Refining a minibinder against a thiamine-binding protein domain

A tyrosine stood out at this site, on a helix running beside an exposed strand edge. The target was a thiamine-binding protein domain-containing protein from Campylobacterales, and the binder was a 66-residue minibinder. All structures and binding outcomes here were computed, and none was measured.

Target sequence: MSLSVLVEFAMFPTSPDGRDGAGVSGGVSKIIDMIDKSGVPYKLTPMGTVFECGSMKDALGVIEKAYECLDDCERVYSSLKFDIRKDKSNRLTSKIASVEKTLGREVKH

Starting binder: QNQLTYKFTFDNGGSRMIVIITIPPDDRDSVTITVTLDNDDDDDGDDFFEALQDIIELFYDYFFNN

Predicted structure:
């Protein structure tokens, strides 16, 4: 049995004491750099980041590392959404393709 | 439209976590989990993350290993 864990999240410091010179964007950039180096499939959006893992353990591992990127911040806000499907894969692309098939045309993404 | 919804709230005065698990009606093969965490930066964040993992593992065994 294969598993598709699609995660949409936003995570950022909410205190004014940002430890690097970039503040909120510096912390978010560390998280994106970590995700990129991890090799998981992902998309950056203006409101957050979407990534896909083959297990819940791996998905939670990525989230834990994201928190570690912000461990010098006084306060962190995060919003996480997990969409978990059995016997699916590559949903980062196939969910968009399914919408385009239903519409009969491409959409921006 | 008979989805099941479970809500867990953890609050220690400085940090708060809300976990909502939504399970579609009978024979659906998907689960949605929504988490909001407003976390103070001390070691209590690790405790909240462990609680999240425990909740997910409880539901994971119920839906994915049974």
């Amino acid at each position: 049995m294969s598993l598709s864990v699609l995660v949409e999240f936003a995570m950022f410091p909410t205190s004014p004491d940002g430890r690097d010179g970039a503040g909120v964007s510096g912390g978010v950039s560390k998280i994106i750099d970590m995700i990129d180096k991890s090799g998981v499939p992902y998309k950056l959006t203006p409101m957050g980041t979407v990534f896909e893992c083959g297990s819940m353990k791996d998905a939670l591992g990525v989230i834990e590392k994201a928190y570690e990127c912000l461990d010098d911040c006084e306060r962190v806000y995060s919003s996480l959404k997990f969409d978990i499907r059995k016997d699916k894969s590559n949903r980062l692309t196939s969910k968009i393709a399914s919408v385009e098939k239903t519409l009969g045309r491409e959409v921006k993404h | 439209q008979n989805q099941l919804t479970y809500k867990f709230t953890f609050d220690n005065g400085g940090s708060r976590m809300i976990v909502i698990i939504t399970i579609p009606p009978d024979d659906r093969d998907s689960v949605t989990i929504t988490v909001t965490l407003d976390n103070d930066d001390d070691d209590d964040g690790d405790d909240f993350f462990e609680a999240l993992q425990d909740i997910i593992e409880l539901f994971y065994d119920y839906f994915f290993n049974n």

The binder's third strand paired with the target's strand from V76 to I84, while its helix lay against target M56, L60, I63, E64 and that tyrosine, Y67. Each step changed the incumbent, the best design so far.

The first step, D38G with D40S, was predicted to bind far more weakly than the incumbent. Binder D38 had formed a salt bridge with target R75 and rested on Y77, while loop residue D40 only grazed E74 and R75. The variant could not be placed confidently. Removing two acids near an arginine, or putting flexible glycine in a strand, may have been responsible.

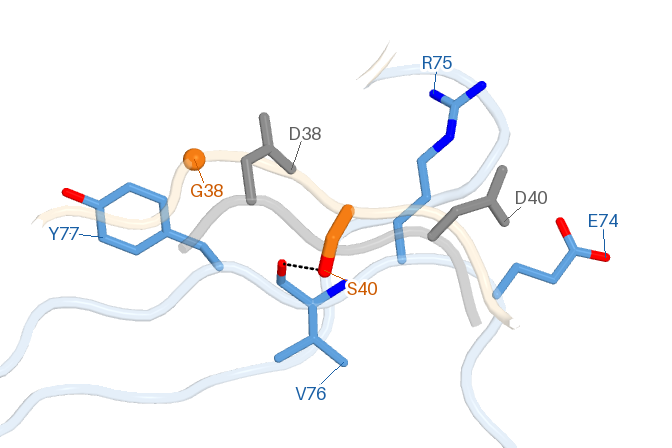
D38G and D40S beside target E74, R75, V76 and Y77, with old side chains in gray, new ones in orange and target residues in blue. The close-ups each come from a single predicted structure, whose polar contacts are dashed; the discussion ignores those that don't recur across predictions.

For I33A, F49H and I56V, the computed verdict was sharply reduced binding. Binder I33 had covered target F82 and I84 from the strand. On the helix, F49 had met target L60, I63, E64 and Y67, and I56 had met M56 and L60. No reliable complex emerged, perhaps because three hydrophobic side chains became smaller or more polar at once.

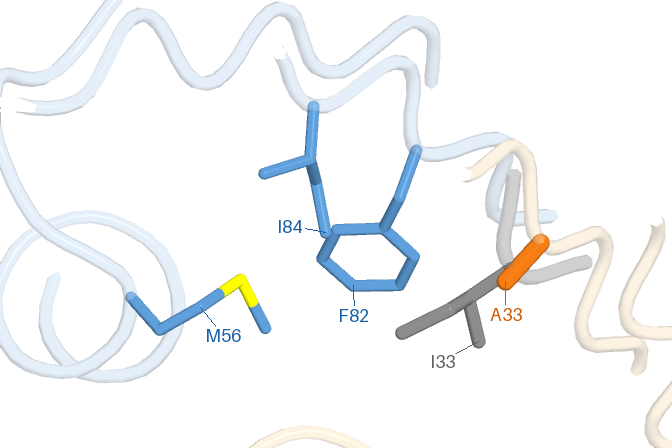
I33A with target M56, F82 and I84.

N39V came out as likely tighter than the incumbent. Valine kept the asparagine's backbone hydrogen bond to target V76 and added packing on Y67, although binder L37 lost touch with that ring. A branched, nonpolar residue suits both a strand and an aromatic neighbor, which probably explained the gain. N39V was carried forward.

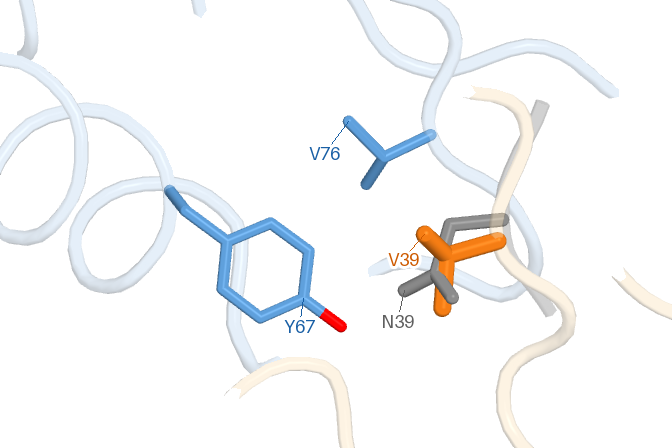
N39V with target Y67 and V76.

With I33T, V39K and D40F, predicted affinity was badly compromised. These changes put a polar group against target F82 and I84, a charge where valine had met Y67, and a ring where D40 now formed a salt bridge with R75. No trustworthy pose remained to separate their effects.

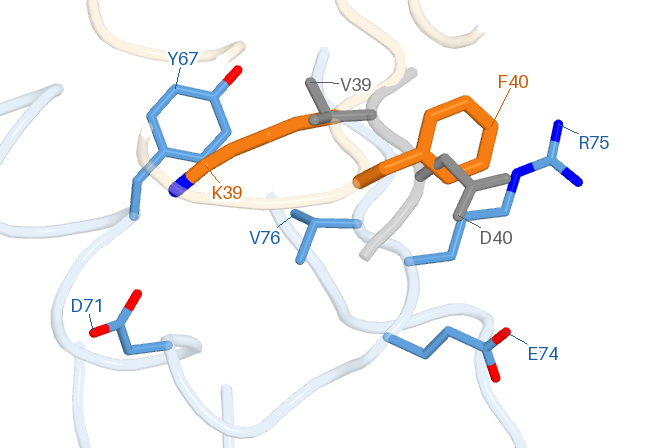
V39K and D40F with target Y67, D71, E74, R75 and V76.

With G45M in place, the target was modelled as better engaged than by the incumbent. Glycine in the binder's helix had scarcely reached target Y67, whereas methionine packed against it. Binder D42 gained a hydrogen bond to the same tyrosine, while F49 left it and D41 left target E74. Covering the ring plausibly helped, as may methionine's greater preference for helices. G45M was kept.

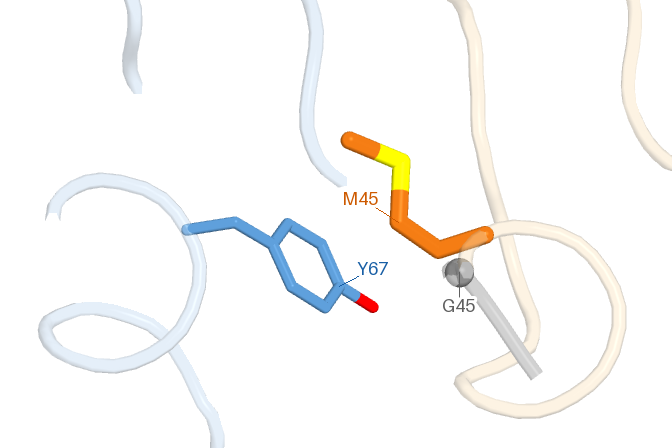
G45M with target Y67.

For D29N, D38L and L52R, the expected strength of binding shrank greatly. Loop residue N29 preserved the contacts with target K86. L38 still lay against target R75 and Y77 but could form no salt bridge, and helix position 52 exchanged target L60 for L80. An arginine among those leucines seemed a likely liability, though it was never tested alone.

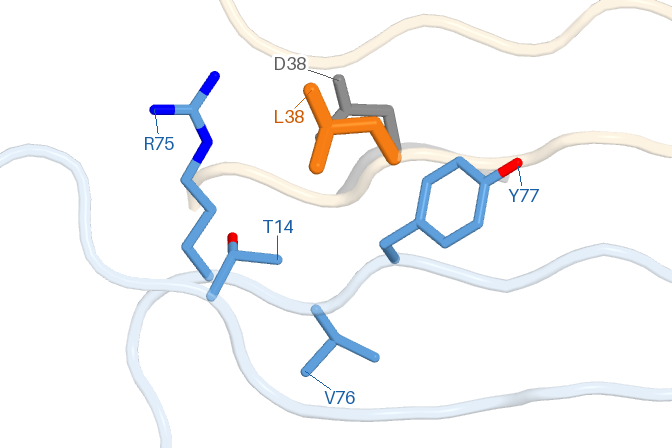
D38L with target T14, R75, V76 and Y77.

The L37S and I56A variant was expected to bind on par with the incumbent. In the binder's strand, serine replaced leucine's packing on target S78 with hydrogen bonds to S78 and Y67. Alanine still touched target M56 but no longer L60. New polar contacts may have offset the lost packing, and the incumbent stayed.

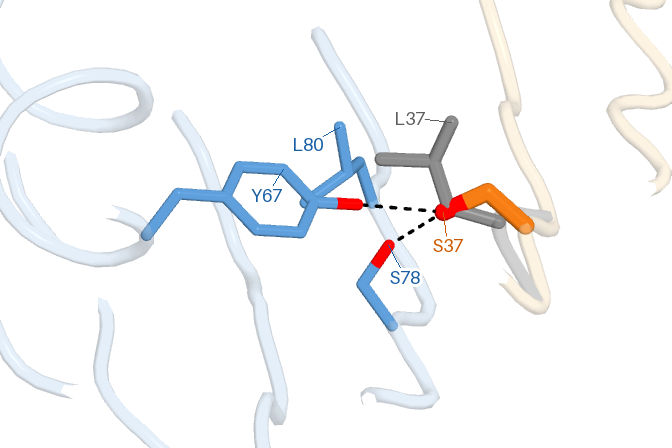
L37S with target Y67, S78 and L80.

The predicted verdict on S30P, T36V and I56Y was greatly reduced binding. Binder S30 had rested on target R85, T36 on Y77, and I56 on M56 and L60. The variant found no dependable pose. Proline can disrupt a strand, and tyrosine may have crowded the space that isoleucine filled.

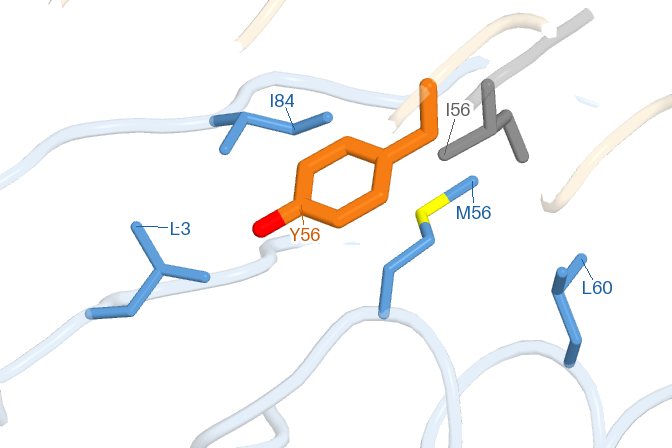
I56Y with target L3, M56, L60 and I84.

D29N, I56T and N65R left the binder likely level with the incumbent. N29 again held target K86, T56 kept only M56, and R65, near the binder's end, made no lasting contact where asparagine had brushed K86. Position 56 apparently accepted smaller residues, and D29N looked an unlikely cause of the earlier large loss.

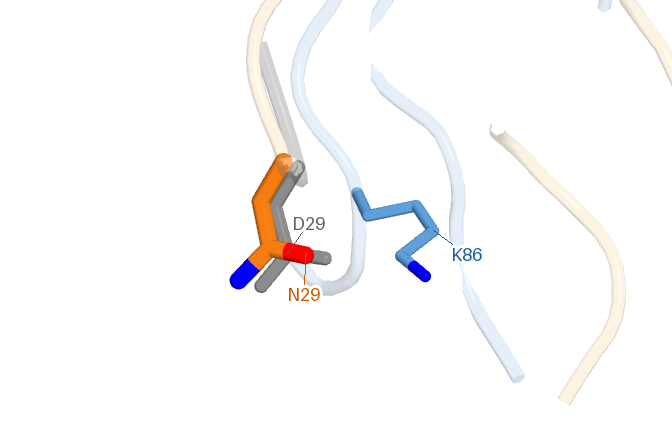
D29N with target K86.

S30Y with D40Y gave compromised affinity in the prediction. Y30 lay on target R85 as serine had. Y40 still touched target R75, but a hydrogen bond replaced the salt bridge, and binder G14 lost its own bond to that arginine. A weaker hold on R75 was one plausible cause.

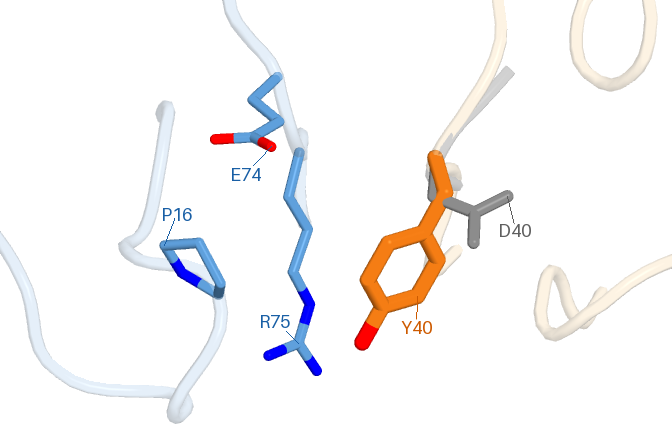
D40Y with target P16, E74 and R75.

Carrying D46K and Y60I, the binder was predicted to engage the target better than the incumbent. Both positions were helical, and neither residue at 46 made steady contact. Y60 had also been out of touch in the incumbent, whereas I60 packed on target I84. Binder V35 gained contact with target F82, and F64 a backbone hydrogen bond to K86. Isoleucine may have seated the helix more closely, though a contribution from the charge reversal could not be excluded. Both changes were kept.

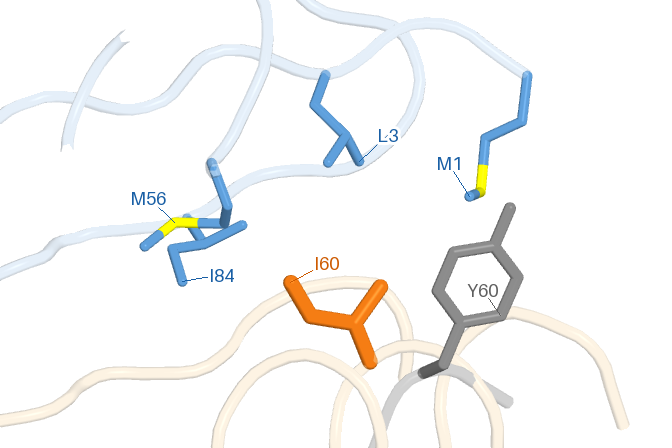
Y60I with target M1, L3, M56 and I84.

For D38N, the modelled strength of binding persisted. Asparagine gave up the salt bridge to target R75 and only skimmed Y77. This charge therefore seemed dispensable, perhaps because binder D40 still paired with R75, and its removal alone was unlikely to explain the earlier losses. The incumbent retained D38.

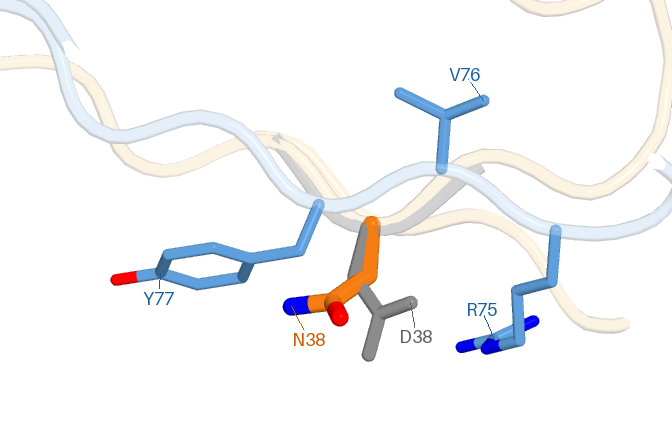
D38N with target R75, V76 and Y77.

The T32I, I33V and Q53L variant was expected to bind more strongly than the incumbent. Strand position 32 moved from target K81 to D83. V33 kept its hold on target F82 and gave up I84, which binder V31 picked up. On the helix, glutamine had touched only target L60, while leucine spanned M56, K57 and L60. That wider nonpolar cover may have helped, but no change was isolated. All three went forward.

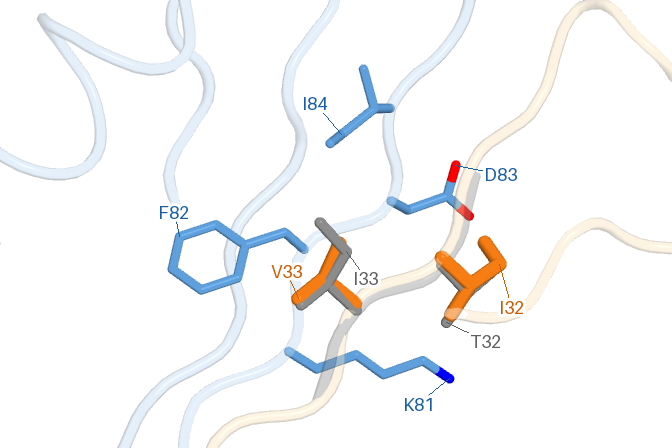
T32I and I33V with target K81, F82, D83 and I84.

The computed verdict on V31I was essentially unchanged binding. Both strand residues packed on target I84 and paired with its backbone. The extra carbon apparently found nothing new to cover, and valine stayed.

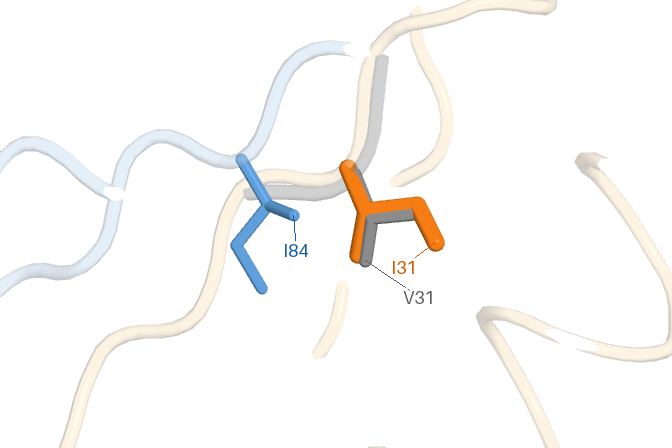
V31I with target I84.

D38H, L53I and F64A made the binder likely looser than the incumbent. H38 kept target Y77 but lost the R75 salt bridge, and I53 lost L60. Binder F64 had nestled among target M1, L3, I84, R85 and K86, while alanine kept only M1 and the backbone bond to K86. Since D38N had been tolerated, lost packing was the likelier explanation.

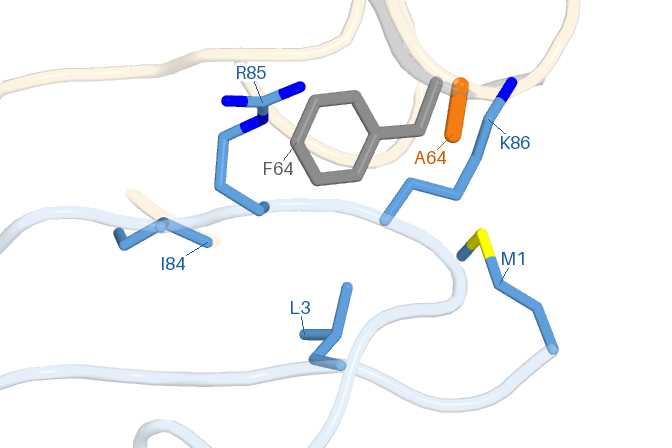
F64A with target M1, L3, I84, R85 and K86.

Predicted affinity for F49E was about unaltered. Phenylalanine had touched target L60, I63, E64 and L80, while glutamate kept only E64, placing like charges together. Binder L52 gained contact with target F82, but the contacts did not really explain the tolerance. F49 stayed.

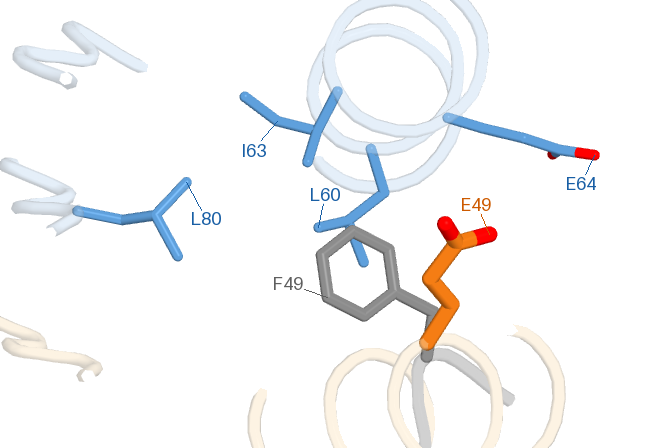
F49E with target L60, I63, E64 and L80.

With V33H and E57Q, the target was modelled as far less well engaged than by the incumbent. H33 still paired with and packed on target F82, but binder V31 lost its packing on I84 and F49 lost L60. On the binder's helix, E57 had only skirted target M56 and K57, and glutamine made no stable contact. A polar ring in a hydrophobic seam was the more plausible culprit.

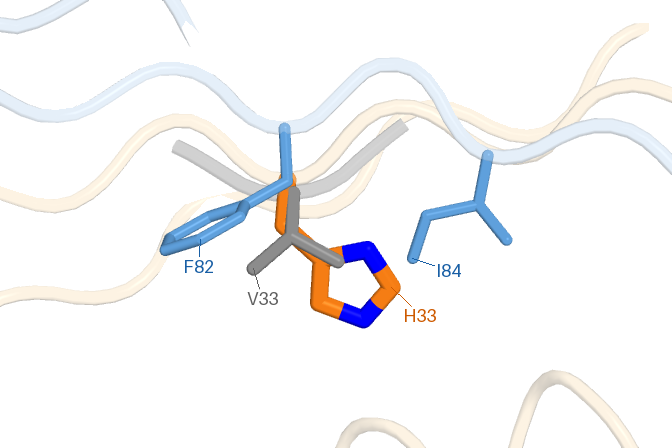
V33H with target F82 and I84.

The best design carried T32I, I33V, N39V, G45M, D46K, Q53L and Y60I. It was predicted to bind far better than the start, with a confidently modelled interface.

Final binder: QNQLTYKFTFDNGGSRMIVIITIPPDDRDSVIVTVTLDVDDDDDMKDFFEALLDIIELFIDYFFNN

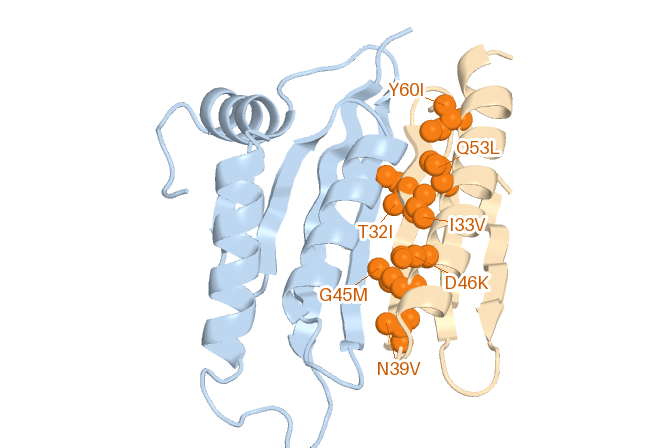
The final complex, with the target in pale blue, the binder in pale orange and side chains that differ from the start as orange spheres.

The predictions favored a binder that paired with the target's strand through positions 31, 33, 35, 37 and 39. Position 31 took valine or isoleucine, as did 33, where alanine, threonine and histidine appeared only in much poorer combinations. The clearest preferences were for valine at 39 and methionine at 45, both against target Y67. The favored helix offered L53 to target M56 and L60, I60 to I84, and F64 to the patch around L3, though these were changed only in groups. An acid at binder position 40 beside target R75 seemed worth keeping, while 37, 38, 49 and 56 each tolerated some substitution. The results argued, more tentatively, against glycine or proline in the pairing strand, arginine at 52 and a bulky ring at 56.